# Antibody variants against a bacterial MORN repeat protein

Target, a bacterial MORN repeat protein: MPKPEPYTEYHKDGSVWAKGQKLDGVATGYWEWFRKDGTIMRSGTFENGEQVGEWTTYDKAGKVYKVTRMKRYKADRG

Starting Fv, with heavy (HC) and light (LC) chains each numbered sequentially: VH: EVQLVESGGGLVQPGRSLRLSCAASGFTFSRSAMNWVRQAPGKGLEWVSGISPGSDSISYADSVQGRFTISRDNGKNSLYLQMNSLRAEDTALYFCAKAVYLTSFSYYMDVWGQGTMVTVSS VL: QSELTQPRSVSGSPGQSVTISCTGSSSIDEDDLVVHWYQQHPGKAPKLLISGRNNRASGVPDRFSGSKSGNTASLTISGLQAEDEADYYCQSYNMYTDKYVFGTGTDVTVL

This is the structural model for those sequences.
Amino acid sequence: MPKPEPYTEYHKDGSVWAKGQKLDGVATGYWEWFRKDGTIMRSGTFENGEQVGEWTTYDKAGKVYKVTRMKRYKADRG
Amino acid sequence: EVQLVESGGGLVQPGRSLRLSCAASGFTFSRSAMNWVRQAPGKGLEWVSGISPGSDSISYADSVQGRFTISRDNGKNSLYLQMNSLRAEDTALYFCAKAVYLTSFSYYMDVWGQGTMVTVSS
Amino acid sequence: QSELTQPRSVSGSPGQSVTISCTGSSSIDEDDLVVHWYQQHPGKAPKLLISGRNNRASGVPDRFSGSKSGNTASLTISGLQAEDEADYYCQSYNMYTDKYVFGTGTDVTVL
């Protein structure tokens, strides 16, 4: 089975902005975003480029601020 | 192609109510976050309200909080805005817009309707 | 006191470049700021030009480009043409409040 390839994107200063993976150029799996000081900003999961499951927003201290669940309708399940 | 068609605008007196509808076609409506955006005559764009695909996250501009209610019916591919206690400053062209999540953790609006005009006047 | 401030108007002659700034208020952390750009001709709905840093929407010519430095995003129109005369809006999304914010808008005039 094809496996997703790791993907990292950087802020202008070279620090990590985003970490995740892509399958054939499409975002998939678990992703994290970071501020320049390394503090986590957001995390969540993609399936075939679409947000699924729990998406977490973190405050400036890196603590959980809120969690949003990306519900699917029955018709969208494959 | 992707289309959004707003309806339900009109002339109403202050303090009254109006319900806007937006009919969507050409995309999987149930997978998209949706917004209402308004523009007073001769003025800039003002975001009004947004709703997630499953209606589990809803947000409002401070200027309409408590007076307007956004809702959707995914079975009918329709978005709604119930506008209560209307004021003169709510006079605007109201657009329905389809939101898209960018992997840089932000939303933008890739498809807009042509708008429906709401005029609140004595 | 808008969260996203744009110049009221800019102008240029055909073939020149113009740049429209979109500056977040001091309360916006620059790491949280991702800006999108819309064009609106008179009597028409807004149209997406650029999403994020510099992702042009389908059909948008490459003379439109976006950039960001600190708390200021910029839209540059190079090779200005008569059809570029329109209003331009920046927009951001606040992931804490789930609110969207439009900039104050810029009227571009082609001289």

Every structure and change in binding here is a prediction, not a measurement.

## The heavy-chain loops

Problem 1. This step changes HC Ser30 to Trp and HC Phe105 to Gly. The serine touches target Tyr73 and hydrogen-bonds to Asp76; the phenylalanine lies against target Trp17, Trp33 and Met41. Is the variant predicted to hold on as well as before?

Solution. Yes, and even better, so it becomes the incumbent, the design that subsequent edits build on. The tryptophan keeps target Tyr73, the glycine grazes Trp33, and HC Tyr101 gains target Trp33 and a hydrogen bond to Arg42. Removing the phenyl ring may make room for that tyrosine, but neither edit can be credited alone.

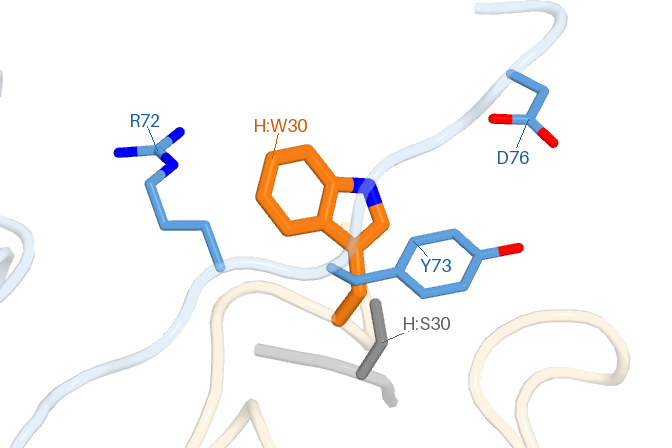
HC Ser30 to Trp, old side chain gray and new orange, with target Arg72, Tyr73 and Asp76 in blue. These views use one predicted model apiece and draw its polar contacts as dashes; only those that persist from model to model count as bonds in the text.

Problem 2. HC Tyr101 touches target Trp33, Arg42, Phe46, Gln51 and Trp55; HC Gly105 grazes target Trp33. Do HC Tyr101 to Leu and Gly105 to Phe give the target a stronger predicted partner?

Solution. No, a weaker one. The pose shifts, and although the phenylalanine regains its contacts, leucine reaches only target Gln51. Losing the tyrosine's broad coverage may outweigh that recovery.

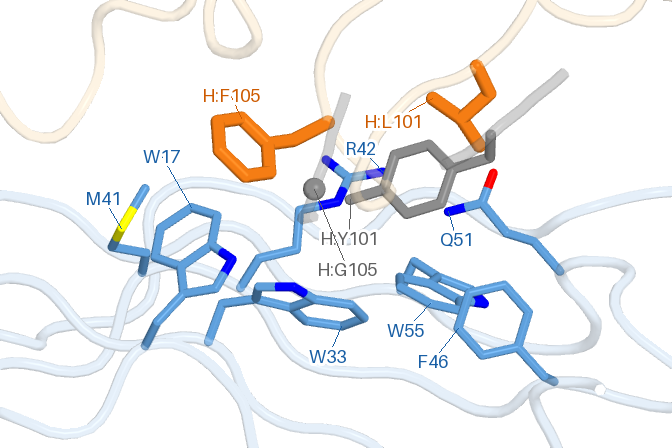
HC Tyr101 to Leu and Gly105 to Phe, with target Trp17, Trp33, Arg42 and Gln51.

## CDR-L1 and CDR-H3

Problem 3. LC Asp29 forms a salt bridge with target Lys60. Evaluate LC Asp29 to Thr: is the modelled binder better, worse or equivalent?

Solution. Worse. Threonine makes no lasting contact, and LC Asp31 loses its bond to the backbone of target Lys36. The combined loss may be responsible.

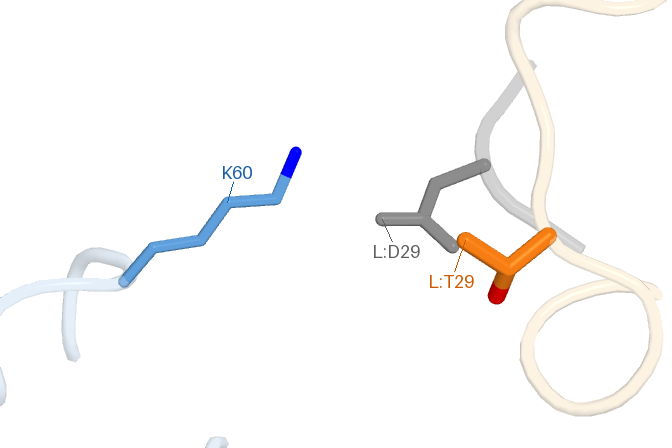
LC Asp29 to Thr, with target Lys60.

Problem 4. HC Ser104 rests on target Trp17. Should we expect HC Ser104 to Gly to leave binding intact, or change it?

Solution. Expect a change for the worse. Glycine only brushes target Trp17 and Trp33, and HC Tyr101 loses its hydrogen bond to target Arg42. Consecutive glycines may loosen the loop too much.

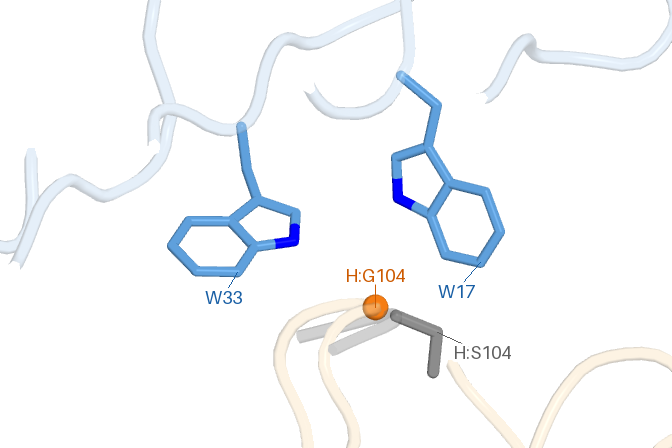
HC Ser104 to Gly, with target Trp17 and Trp33.

Problem 5. LC Glu30 pairs with target Lys36. Would LC Glu30 to Leu make a stronger or weaker predicted binder?

Solution. Weaker. Uncharged leucine finds no steady partner, and HC Tyr101 and LC Asp29 also lose contacts. An acid probably suits this basic patch better.

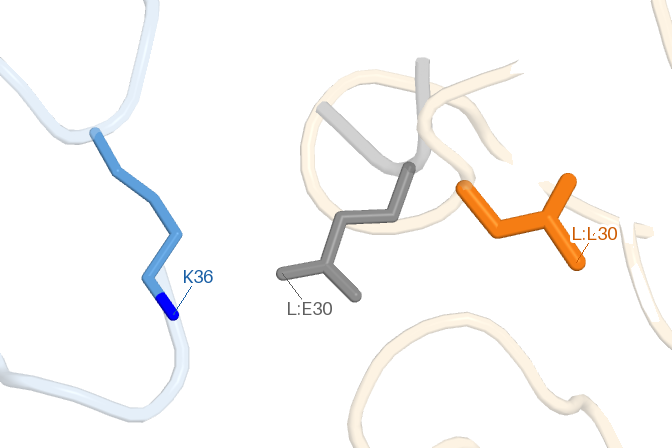
LC Glu30 to Leu, with target Lys36.

## The second and third loops of both chains

Problem 6. HC Asp56 hydrogen-bonds to the backbone of target Lys71. LC Met95 nestles against target Met41, Arg42 and Thr57, its backbone bonding to Lys66. Do HC Asp56 to Val and LC Met95 to Glu weaken or strengthen the modelled grip?

Solution. They weaken it greatly, and no reliable pose emerges. Burying a charge or losing the hydrogen bond could each be costly, but the effects cannot be separated.

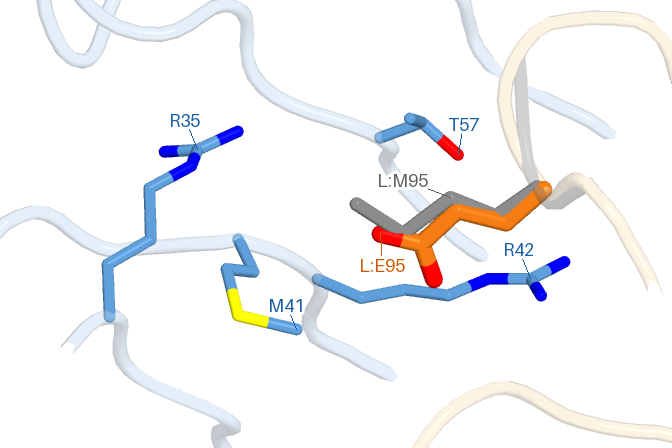
LC Met95 to Glu, laid onto the earlier design's pose, with target Arg35, Met41, Arg42 and Thr57.

Problem 7. LC Tyr96 hydrogen-bonds to target Arg35, lies on Thr57 and Tyr65, and bonds through its backbone to Lys66. Is the LC Tyr96 to Phe variant predicted to hold on as well?

Solution. No, less well. The packing and backbone bond survive, but the bond to target Arg35 goes, suggesting that the hydroxyl helps in this incumbent.

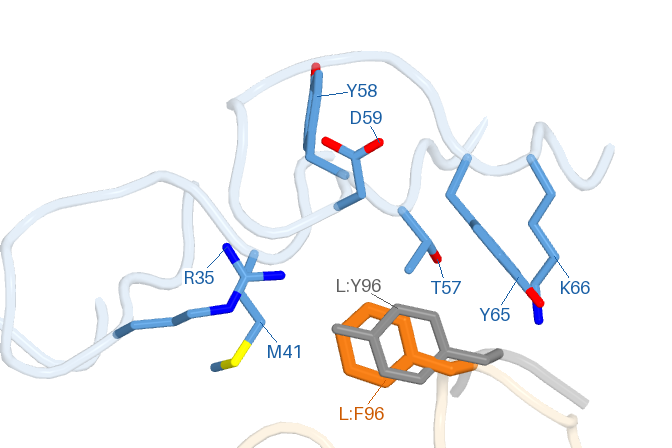
LC Tyr96 to Phe, with target Arg35, Thr57, Tyr65 and Lys66.

Problem 8. LC Arg53 forms a salt bridge with target Glu9 and leans on Trp17. Does LC Arg53 to Tyr give the target a stronger computed partner?

Solution. No, a weaker one. Tyrosine keeps neither contact, and several CDR-L1 contacts lapse. A neutral ring apparently cannot replace arginine's charge and reach.

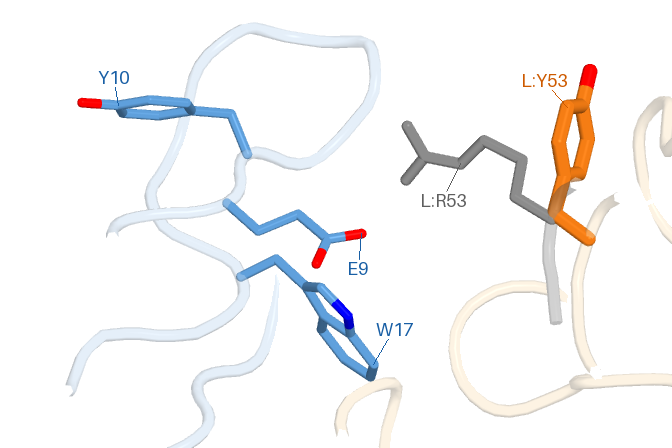
LC Arg53 to Tyr, with target Glu9, Tyr10 and Trp17.

Problem 9. Evaluate LC Arg53 to Val, replacing the same partner of target Glu9 and Trp17: is predicted binding better, worse or equivalent?

Solution. Far worse. Valine makes no stable contact, and new CDR-H2 contacts with target Thr68 and Arg69 do not compensate. Again, length and positive charge seem to matter.

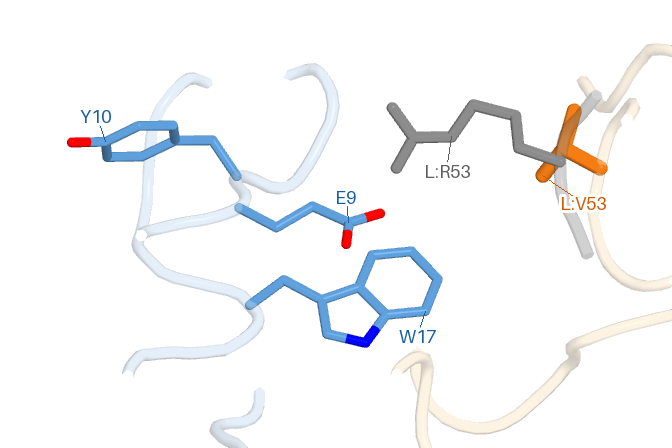
LC Arg53 to Val, with target Glu9, Tyr10 and Trp17.

Problem 10. HC Tyr101 sits among target Trp33, Arg42, Phe46, Gln51 and Trp55; LC Asp98 pairs with target Lys66. Should we expect HC Tyr101 to Val and LC Asp98 to Asn to leave binding intact, or change it?

Solution. Expect a large change for the worse, with no dependable pose. The missing ring, the missing charge or both may be responsible.

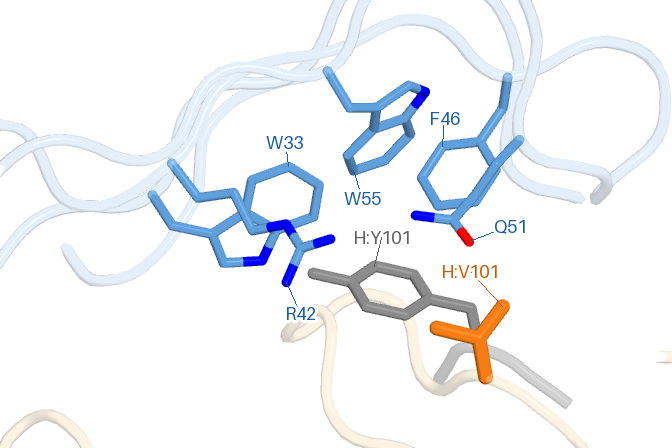
HC Tyr101 to Val, with target Trp33, Arg42, Phe46, Gln51 and Trp55.

## Around target Arg35 and Lys36

Problem 11. LC Asp32 only skims target Arg35, Met41 and Lys60. With LC Asp32 to Glu, would you predict a stronger or weaker binder?

Solution. Stronger, and the edit joins the incumbent. Glutamate forms a salt bridge with target Arg35, probably because its extra methylene brings the charge within reach.

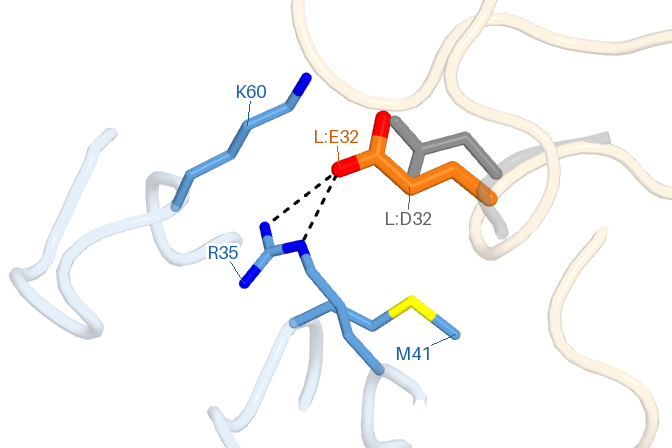
LC Asp32 to Glu, with target Arg35, Met41 and Lys60.

Problem 12. LC Tyr96 still engages target Arg35, Thr57, Tyr65 and Lys66. Does LC Tyr96 to Val weaken or strengthen the predicted grip?

Solution. It weakens it sharply. Valine retains only target Tyr65, and LC Asp31 loses contacts too. An aromatic ring seems necessary to span this surface.

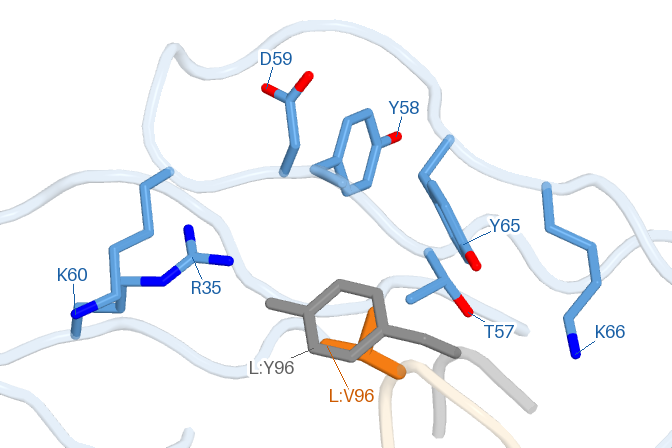
LC Tyr96 to Val, with target Arg35, Thr57, Tyr65 and Lys66.

Problem 13. LC Glu30 still pairs with target Lys36. After LC Glu30 to Gly, does the modelled binder hold on as well as before?

Solution. No, less well. Glycine has no lasting contact, and LC Asp31 and Glu32 lose their salt bridges, the latter turning to target His11 and Trp17. Added flexibility may let the acidic loop rearrange.

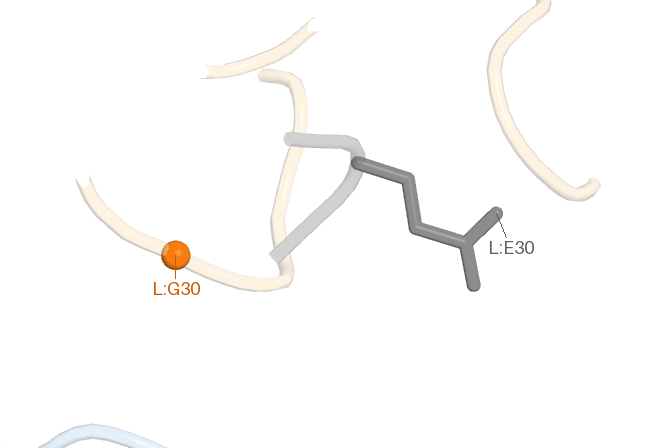
LC Glu30 to Gly, with the old binder laid onto the new pose.

## CDR-H3 and the light-chain loops

Problem 14. HC Leu102 has no consistent contact with the target. Does HC Leu102 to Gly make a stronger predicted partner than the incumbent?

Solution. Yes, a stronger one, and it becomes the incumbent. Glycine just grazes target Trp33, HC Arg31 switches its salt bridge from target Glu50 to Glu47, and LC Glu30 loses its own. These contacts do not explain the gain.

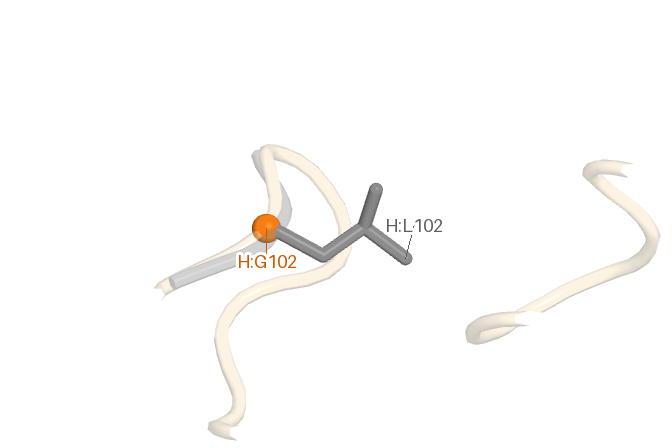
HC Leu102 to Gly in close-up.

Problem 15. LC Asp29 pairs with target Lys60, while LC Tyr96 engages target Arg35, Thr57, Tyr65 and Lys66. Evaluate LC Asp29 to Ser with Tyr96 to Phe: is computed binding better, worse or equivalent?

Solution. Equivalent, so the incumbent stays. Serine scarcely reaches target Lys60, and phenylalanine loses Arg35 but adds Asp59. LC Glu30 and Asp31 regain bonds to target Lys36, which may offset losses like those in steps 3 and 7.

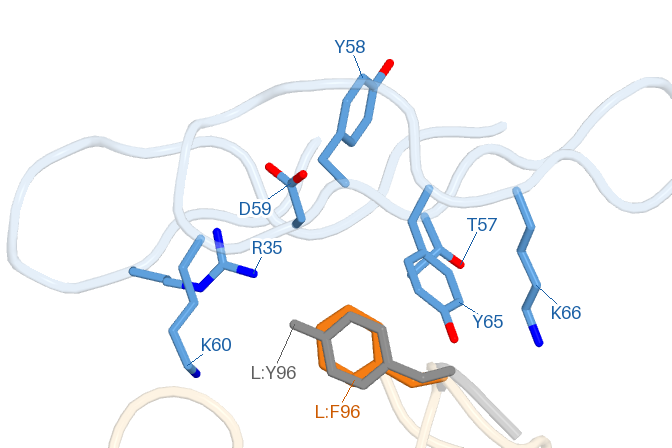
LC Tyr96 to Phe, with target Arg35, Thr57, Asp59 and Tyr65.

Problem 16. HC Thr103 touches target Trp31 and bonds through its backbone to Trp33. Should we expect HC Thr103 to Val to leave binding intact, or change it?

Solution. Expect it to stay intact; the incumbent remains. Similarly shaped valine keeps both contacts, so the hydroxyl appears dispensable.

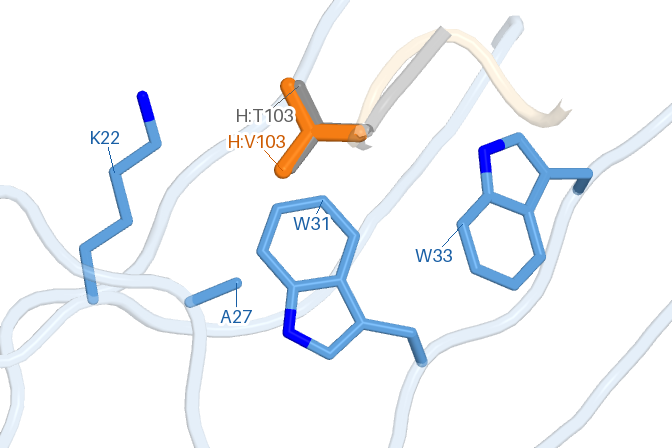
HC Thr103 to Val, with target Lys22, Ala27, Trp31 and Trp33.

## The whole interface

The best design comes from step 14 and is predicted to bind far better than the start. It carries HC Ser30 to Trp, Leu102 to Gly and Phe105 to Gly, plus LC Asp32 to Glu.

Final sequence: VH: EVQLVESGGGLVQPGRSLRLSCAASGFTFWRSAMNWVRQAPGKGLEWVSGISPGSDSISYADSVQGRFTISRDNGKNSLYLQMNSLRAEDTALYFCAKAVYGTSGSYYMDVWGQGTMVTVSS VL: QSELTQPRSVSGSPGQSVTISCTGSSSIDEDELVVHWYQQHPGKAPKLLISGRNNRASGVPDRFSGSKSGNTASLTISGLQAEDEADYYCQSYNMYTDKYVFGTGTDVTVL

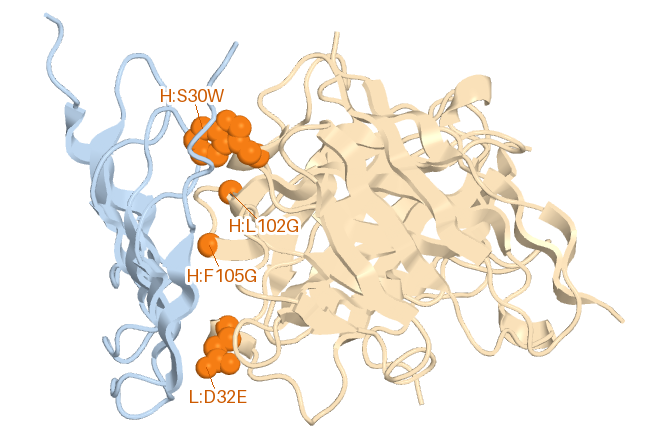
The final complex, target pale blue and binder pale orange, with side chains that differ from the start as orange spheres.

The predictions favor two aromatic anchors: HC Tyr101 against target Trp33, Phe46 and Trp55, and a ring at LC 96 across target Thr57 and Tyr65. They also favor complementary charges, with LC Arg53 beside target Glu9 and Trp17, and an acidic CDR-L1, including the longer Glu32, facing target Arg35, Lys36 and Lys60. Support for HC Trp30, Asp56, Tyr101 and Gly105, and for LC Met95 and Asp98, comes only from paired edits.

Glycine is favored at HC 102, and either threonine or valine fits HC 103. To preserve predicted binding, avoid glycine at HC 104, aliphatic replacements for the anchors, and neutral residues at LC 30 or 53.